Biochemist: How does an antibody grip a site that combines exposed strand backbone, charged side chains and a greasy helical surface? The target is the mRNA-degrading endonuclease RelE, toxin of the RelBE toxin-antitoxin system, from Actinomycetota.

Target: MSEERYELILTPPAIRAIQSALPESVAAAVVEFLTGALIENPHRVGKQLRRELGGIHSARRGTYRVLYRINEAQREVVVLRIEHRRDVYRPT

Starting Fv: VH: QITLKESGPTLVKPTQTLTLTCSFSGFSLSTAGVAVGWIRQPPGKALEWLALIDWEDNKYHTTSLKTRLTISKDTSKNQVVLTMTNMDPVDTATYYCARSNGKRYSVPKAFDIWGQGTTVTVSS VL: ELVLTQPPSVSAAPGQKVTISCSGSSSSVGLVYASWYQQLPGTAPKLLIYDINKRPSGIPDRFSGSKSGTSATLGITGLQTGDEADYYCGTWDLLRGTHVFGGGTELTVL

Here is the predicted structure of the unmutated complex.
Amino acid sequence: MSEERYELILTPPAIRAIQSALPESVAAAVVEFLTGALIENPHRVGKQLRRELGGIHSARRGTYRVLYRINEAQREVVVLRIEHRRDVYRPT
Amino acid sequence: QITLKESGPTLVKPTQTLTLTCSFSGFSLSTAGVAVGWIRQPPGKALEWLALIDWEDNKYHTTSLKTRLTISKDTSKNQVVLTMTNMDPVDTATYYCARSNGKRYSVPKAFDIWGQGTTVTVSS
Amino acid sequence: ELVLTQPPSVSAAPGQKVTISCSGSSSSVGLVYASWYQQLPGTAPKLLIYDINKRPSGIPDRFSGSKSGTSATLGITGLQTGDEADYYCGTWDLLRGTHVFGGGTELTVL
């Protein structure tokens, strides 16, 4: 049996990153992650930053990270931002 | 009830510009997550997506025809307009407009309501 | 660029089951939102399945959808002569911001 997946919600900053701002190879990797592991198990692939920040989660994958919220009531993952960096230090 | 209807010329000559209007009722392009797209189908051939415009005025075009297509909307008139330049006989097709309805910021969804289509013939 | 491949035709007898495949390229990241359309002769397409396996109101449960890897499948059970139509899959290519349809499958009920 396939596991139920969350619905993927992309905010305008996330869409702009995927379609224009990110290098194409990074954007392709991001889309594969968003449509795969992220919506399959959003609780496992990232860490909640701070509860005071409205439940924002961060999933780090190599040179990029995805900031997102999980809406359990609607079973949605809302992608807030996608950050790409050359600096390997990224606080969580 | 939700309806969409395509209007415009049914015969154009090669090199002319085609302008098609999608007039719709029962929904608004001001509603978050709503979009209207254009799809064509040459006689006996497959569906080909052309363009889409969403509630935030973001515009998307099929790559092969991007330089020939312009899409716009008039939300107050419930209309979406497609313009296609430099028409050629291979562009002879039935042209459909269709609604895509999703949540705010959802990835684009399927086309749930279609117009009846309008047949455009490109001939000298 | 995402390409969706469907068999050109399928056929089966009334009452039987048929499946129609829709295969994406190896980089087809958009099939998570695959949709299926029925086009009866001389009519506009009609949405049968969205989001891989969901049916809009009014679509009978003998129409079903599934996905495995880069391939989506439409299943039709209890075939009726009125199911003779062309069937198209479609999806959104998130990377390019474009929508893509498959080439269509002609279903014949013999």

Structural biologist: It has to match each chemistry in the appropriate place. The structures and effects here are all computed, with no binding measured. Numbering is sequential along each chain, and the reference is the best design so far.

Biochemist: Light-chain Leu94, in CDR-L3, rests on target Val31 and hydrogen-bonds through its backbone to Gln19. Does L94V do anything to binding?

Structural biologist: Yes, it weakens predicted binding. Both contacts persist, so perhaps the smaller valine simply buries less nonpolar surface.

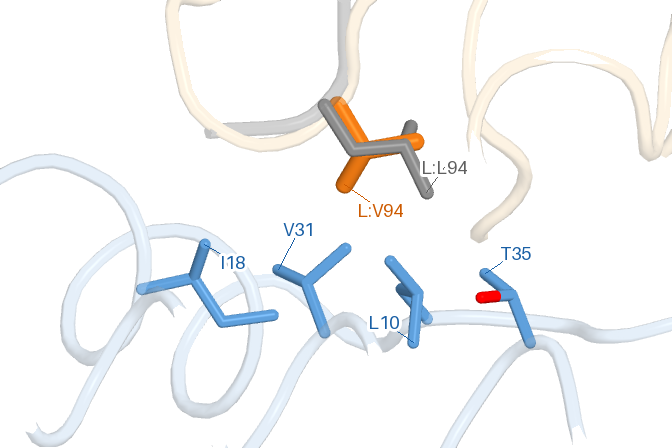
Light-chain L94V near target Ile18 and Val31, with the old side chain gray, the new orange and target residues blue. Here and below, any dashes link polar atoms that lie close in one sampled model; the text goes by what most predictions agree on, which may be fewer bonds.

Biochemist: In CDR-H3, heavy-chain Tyr105 pairs backbones with target Leu10 and contacts Thr11 and Pro12, while heavy-chain Val107 lies against Leu10. Light-chain Gly97 grazes target Gln19. Does heavy-chain Y105F/V107L with light-chain G97K make a weaker binder?

Structural biologist: Yes, far weaker in the prediction. No reliable binding arrangement emerges, so I cannot single out a substitution.

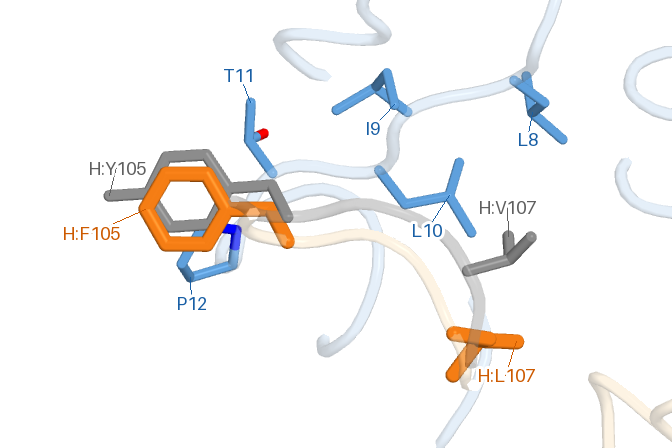
Heavy-chain Y105F/V107L beside target Leu8 through Pro12.

Biochemist: Heavy-chain Glu56, in CDR-H2, has no steady partner, while light-chain Val29 and Leu94 contact target Val31. Would I regret ordering heavy-chain E56W with light-chain V29L/L94M?

Structural biologist: Probably; modelled binding gets worse. Tryptophan reaches target Pro12, leucine adds Glu32 and methionine adds Thr35. However, heavy-chain Lys103 loses its salt bridge to target Glu7, and light-chain Asp51 approaches that like charge, which may outweigh the added packing.

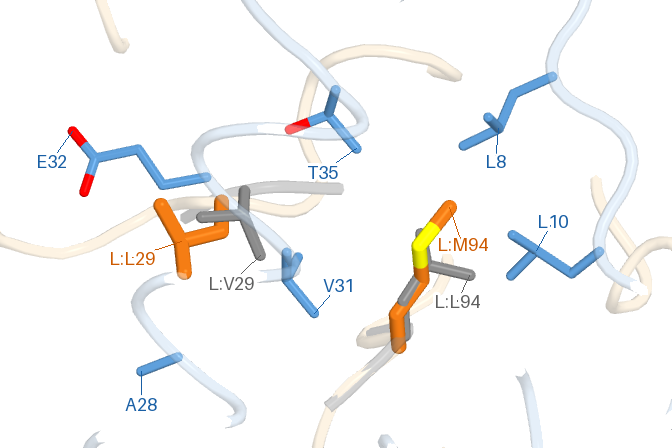
Light-chain V29L/L94M near target Val31, Glu32 and Thr35.

Biochemist: Back to light-chain Gly97, which skims target Gln19. Does G97L lose or gain affinity?

Structural biologist: It loses predicted affinity. Leucine presses against Gln19, but the backbone hydrogen bond from light-chain Leu94 to that residue disappears, suggesting that bulk here disturbs CDR-L3.

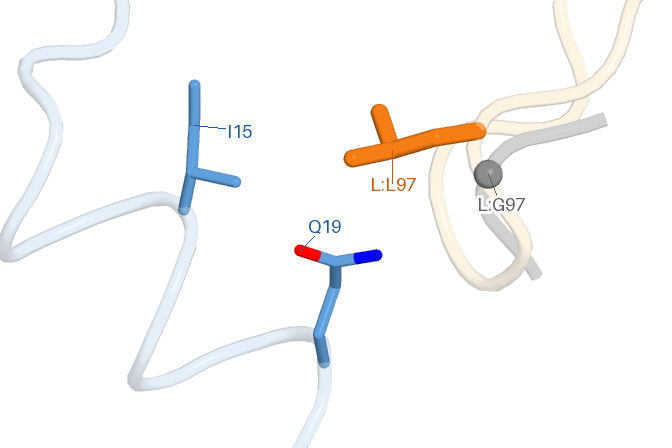
Light-chain G97L near target Ile15 and Gln19.

Biochemist: Heavy-chain Val107 contacts target Leu10, light-chain Val32 meets target Thr35, and light-chain Leu95 covers target Ala27 and Ala28. Does heavy-chain V107Y with light-chain V32L/L95D compromise binding?

Structural biologist: Yes, severely in the prediction, which yields no trustworthy placement. Burying aspartate against alanines is plausibly costly, though this round doesn't isolate it.

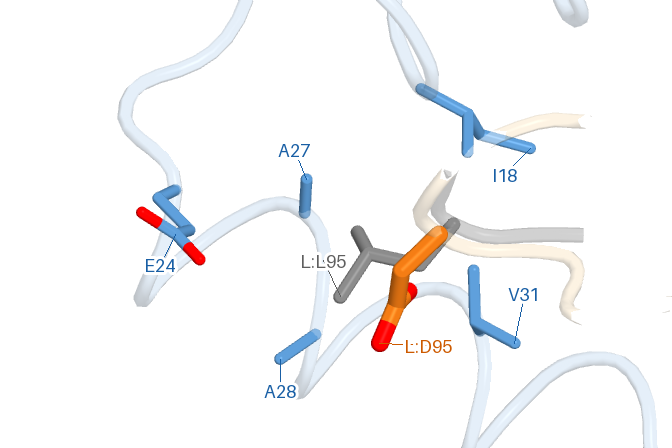
Light-chain L95D, overlaid on the earlier pose, near target Glu24, Ala27 and Ala28.

Biochemist: Heavy-chain Lys109, in CDR-H3, forms a salt bridge with target Glu7. Does K109R affect binding at all?

Structural biologist: Not really, it's predicted to be neutral. Arginine keeps the bridge, so either cation seems to serve. Lysine stays.

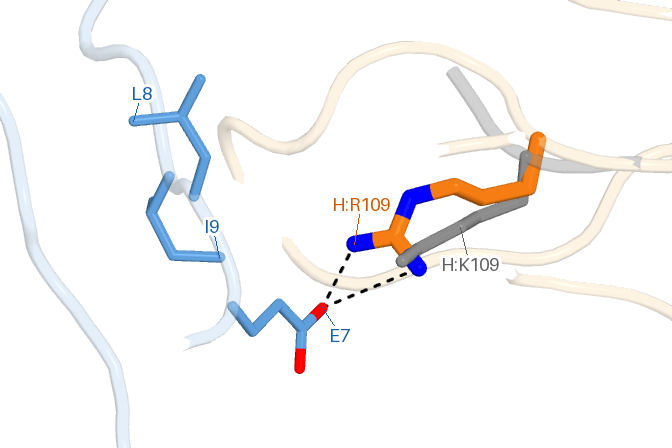
Heavy-chain K109R beside target Glu7, Leu8 and Ile9.

Biochemist: Does heavy-chain V107M, replacing the valine against target Leu10, make a weaker binder?

Structural biologist: No, computed binding is about the same. Methionine gives up that packing and only brushes target Ile15 and Gln19, so the contacts don't explain the tolerance. Valine stays.

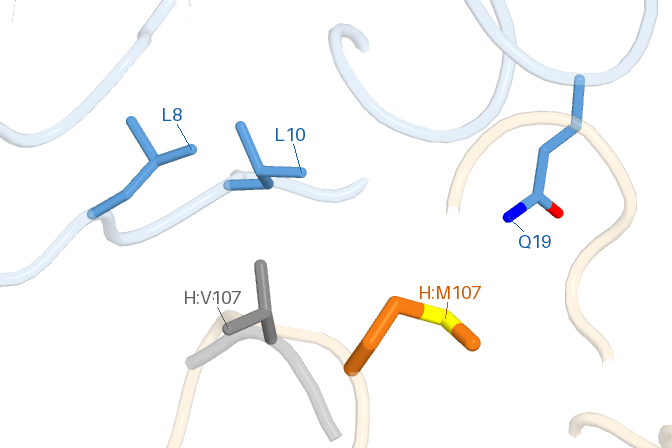
Heavy-chain V107M near target Leu8, Leu10 and Gln19.

Biochemist: Heavy-chain Tyr60 grazes target Gln19, heavy-chain Ser106 skims target Glu7 through Ile9, and heavy-chain Lys109 bridges to Glu7. Would I regret ordering Y60V/S106Y/K109H?

Structural biologist: Not really; expected binding is essentially unchanged. Valine has no steady contact and histidine loses the bridge, but the new tyrosine pairs backbones with target Leu10, possibly compensating. Light-chain Asp51 also nears target Glu7. The reference stands.

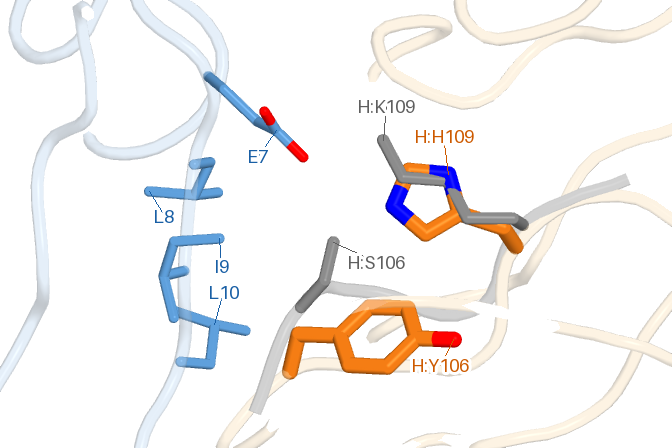
Heavy-chain S106Y/K109H beside target Glu7 through Leu10.

Biochemist: Light-chain Leu95 sits on target Ala27 and Ala28. Does L95F lose or gain affinity?

Structural biologist: It loses a great deal of predicted affinity. Phenylalanine retains only Ala27, suggesting that a rigid ring fits this helical surface less well than leucine.

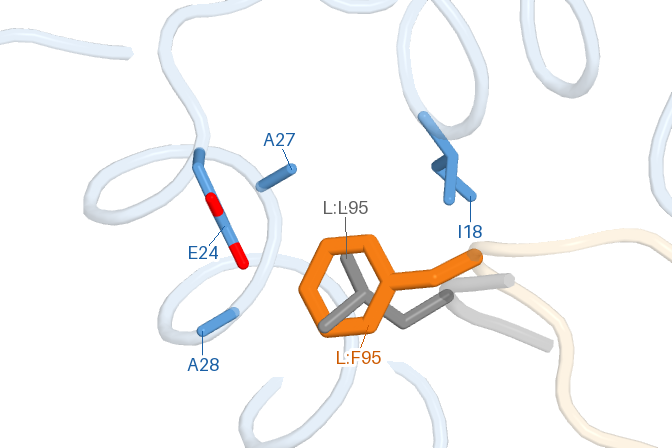
Light-chain L95F near target Glu24, Ala27 and Ala28.

Biochemist: Heavy-chain Lys103 bridges target Glu7 and Glu76. Heavy-chain Tyr105 pairs with target Leu10, and heavy-chain Ser106 brushes that strand. Does K103Y/Y105K/S106I compromise binding?

Structural biologist: Yes, modelled binding suffers. The new lysine bridges to target Glu7 and isoleucine meets Ile15, but tyrosine only grazes Glu76. Relocating the charge apparently fails to replace the double bridge and backbone pairing.

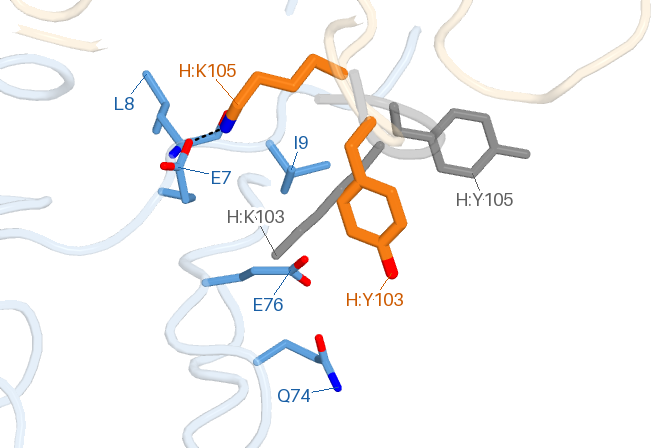
Heavy-chain K103Y/Y105K near target Glu7 and Glu76, with the old binder overlaid on the new pose.

Biochemist: Heavy-chain Arg104, in CDR-H3, hardly reaches target Ile9. Does R104F do anything to binding?

Structural biologist: Not really, it's neutral in the prediction and isn't kept. Phenylalanine merely skims target Ile9 and Leu10, suggesting little direct role for this side chain.

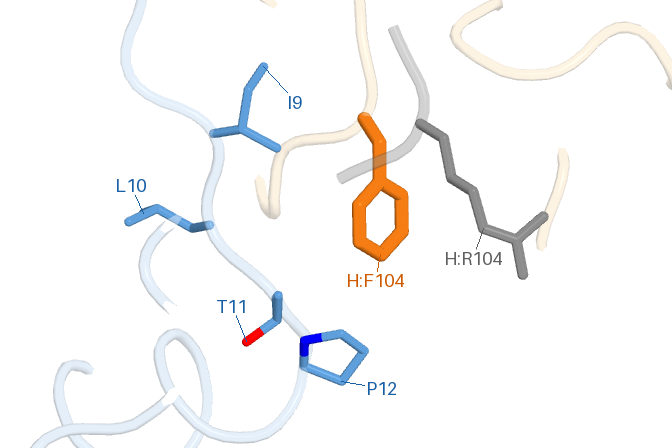
Heavy-chain R104F near target Ile9 through Pro12.

Biochemist: Does heavy-chain R104P, at that same glancing contact, make a weaker binder?

Structural biologist: No, a stronger one by prediction, and it becomes the reference. Proline still only grazes target Ile9, but target Arg5 now forms a salt bridge with light-chain Asp51 and is no longer near the like charge of light-chain Lys67. Proline may restrict the loop and adjust how the Fv sits.

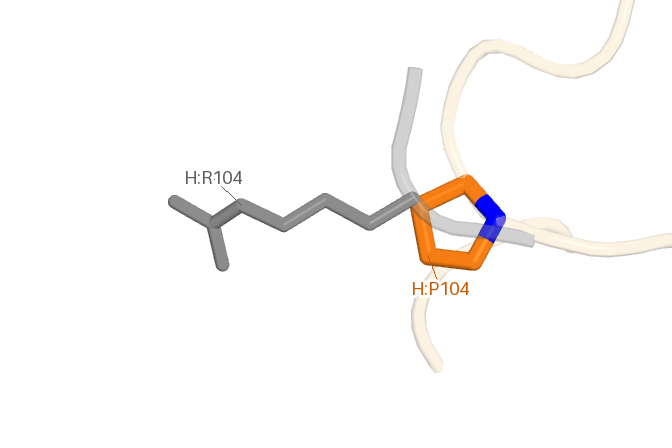
Heavy-chain R104P, with no target residue close enough to draw.

Biochemist: In this reference, heavy-chain Lys103 still bridges target Glu7 and Glu76. Would I regret ordering K103I?

Structural biologist: Probably; predicted binding gets worse. Isoleucine touches Glu7 but cannot pair with either charge, the likely cost. Heavy-chain Val107 also leaves target Leu10, and the bridge to target Arg5 goes.

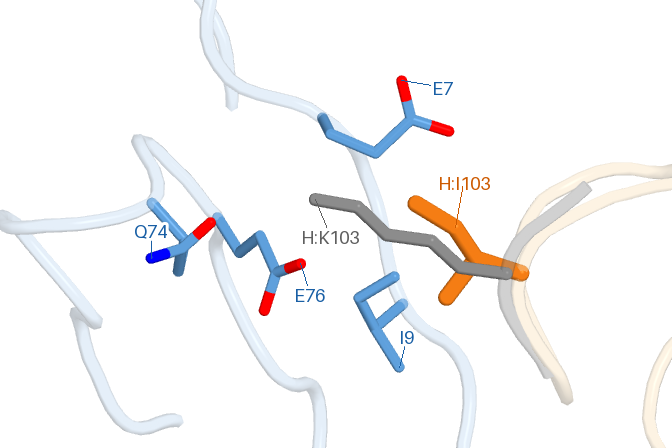
Heavy-chain K103I near target Glu7, Ile9 and Glu76.

Biochemist: Light-chain Leu94 now contacts target Leu10 and Val31, and still bonds to Gln19. Does L94Q lose or gain affinity?

Structural biologist: It loses computed affinity. Glutamine keeps Leu10 and the backbone bond but drops Val31, probably because an amide suits that nonpolar patch poorly.

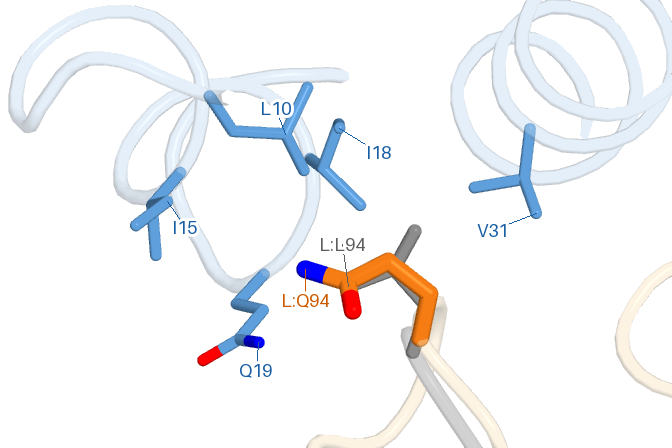
Light-chain L94Q near target Leu10, Gln19 and Val31.

Biochemist: Does light-chain L94I, replacing that same leucine, compromise binding relative to the reference?

Structural biologist: No, it's a predicted improvement and is carried forward. Isoleucine keeps target Val31 and the Gln19 bond without the Leu10 contact, so contacts alone don't explain it. Perhaps its branching fits better while retaining the bulk that valine lacks.

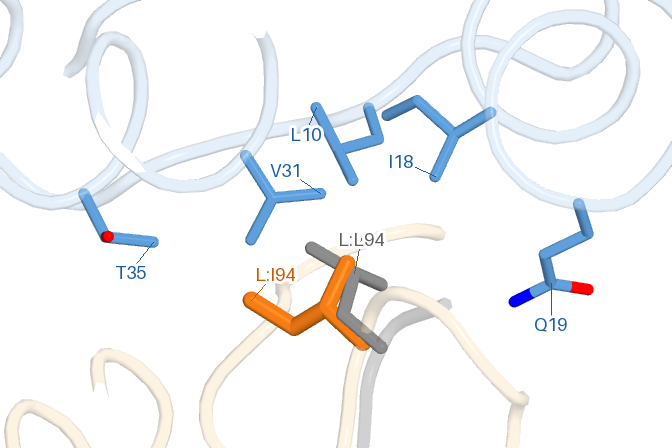
Light-chain L94I near target Ile18, Gln19 and Val31.

Biochemist: Heavy-chain Lys103 bridges the two target glutamates, and heavy-chain Ser106 now hydrogen-bonds to target Glu7. Light-chain Tyr33, in CDR-L1, brushes target Arg5, Leu8, Thr35 and Ile39. Does heavy-chain K103N/S106V with light-chain Y33K affect binding?

Structural biologist: Yes, it greatly weakens predicted binding. The new lysine bridges to Glu7, but asparagine and valine make only glancing contacts. Heavy-chain Val107 loses its packing, and light-chain Val32 loses a backbone bond to target Arg5. One new bridge seemingly cannot replace that network.

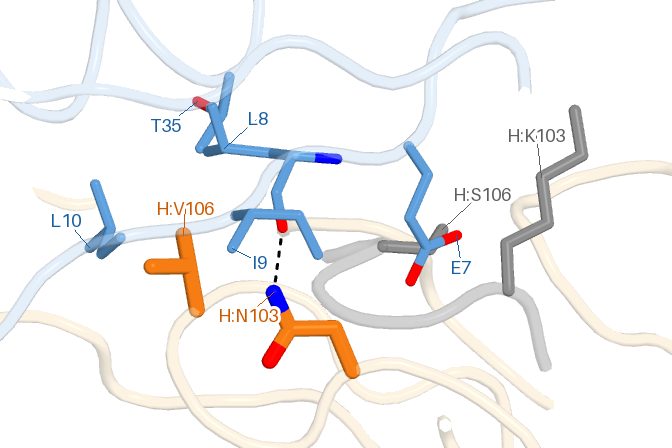
Heavy-chain K103N/S106V near target Glu7 through Leu10, with the old binder overlaid on the new pose.

Biochemist: Heavy-chain Pro108 skims target Glu7 and Leu8, light-chain Tyr33 has those faint contacts, and light-chain His99 has no steady partner. Does heavy-chain P108N with light-chain Y33F/H99Y make a weaker binder?

Structural biologist: No, a stronger one as modelled, and it becomes the reference. Phenylalanine settles against target Arg5 and Leu8, asparagine grazes Glu7, and the new tyrosine has no steady contact. Losing the hydroxyl may let the ring pack closer, but any of these substitutions could contribute.

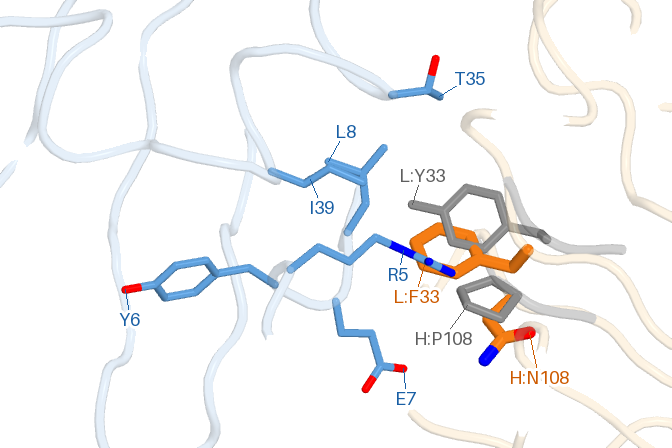
Light-chain Y33F and heavy-chain P108N near target Arg5, Glu7 and Leu8.

Biochemist: Heavy-chain Ser106 bonds to target Glu7, light-chain Leu95 covers target Ala27, Ala28 and Val31, and light-chain Gly97 grazes target Gln19. Would I regret ordering heavy-chain S106N with light-chain L95F/G97V?

Structural biologist: Probably; predicted binding gets far worse. Asparagine adds target Ile9, phenylalanine adds Glu24 and valine presses on Gln19, yet light-chain Ile94 loses its backbone bond to Gln19. Crowding in CDR-L3 would fit the earlier single substitutions at both light-chain positions.

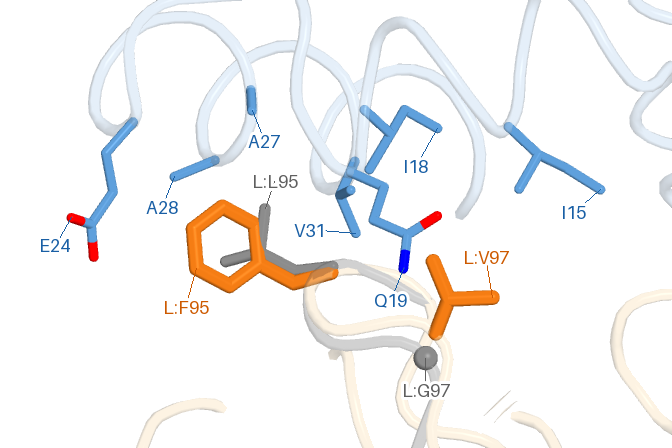
Light-chain L95F/G97V near target Gln19, Glu24, Ala27 and Val31.

Biochemist: Which design is best overall?

Structural biologist: The one carrying heavy-chain R104P/P108N and light-chain Y33F/L94I/H99Y. Its predicted binding is far better than the start's, and its interface is confidently modelled.

Final Fv: VH: QITLKESGPTLVKPTQTLTLTCSFSGFSLSTAGVAVGWIRQPPGKALEWLALIDWEDNKYHTTSLKTRLTISKDTSKNQVVLTMTNMDPVDTATYYCARSNGKPYSVNKAFDIWGQGTTVTVSS VL: ELVLTQPPSVSAAPGQKVTISCSGSSSSVGLVFASWYQQLPGTAPKLLIYDINKRPSGIPDRFSGSKSGTSATLGITGLQTGDEADYYCGTWDILRGTYVFGGGTELTVL

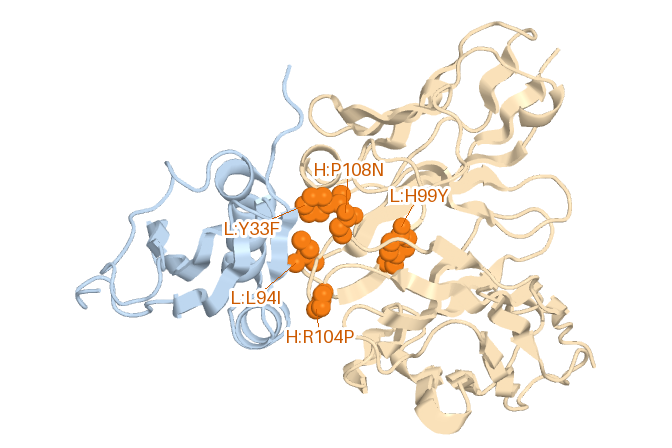
The final complex, with the target pale blue, the binder pale orange and side chains that differ from the start as orange spheres.

Biochemist: So what does this target want from a binder?

Structural biologist: Along the strand, the predictions favor a positive heavy-chain Lys103 between target Glu7 and Glu76. Heavy-chain Tyr105 and Val107 pair backbones with target Leu10 and Leu8, and heavy-chain Ser106 bonds to target Glu7. Proline is favored at heavy-chain 104, perhaps for loop shape, while heavy-chain 107 and 109 tolerate some change.

On the helices, they favor branched aliphatic side chains: light-chain Ile94 against target Ile18 and Val31, and light-chain Leu95 over target Ala27 and Ala28. Light-chain Gly97 seems to leave room for the backbone bond to target Gln19. Around target Arg5, the best design offers a ring and an opposite charge, light-chain Phe33 and Asp51.

They disfavor removing the charge at heavy-chain 103, a smaller or polar residue at light-chain 94, phenylalanine at light-chain 95 and bulk at light-chain 97. Extra packing tends to be a poor trade when it costs an established polar interaction.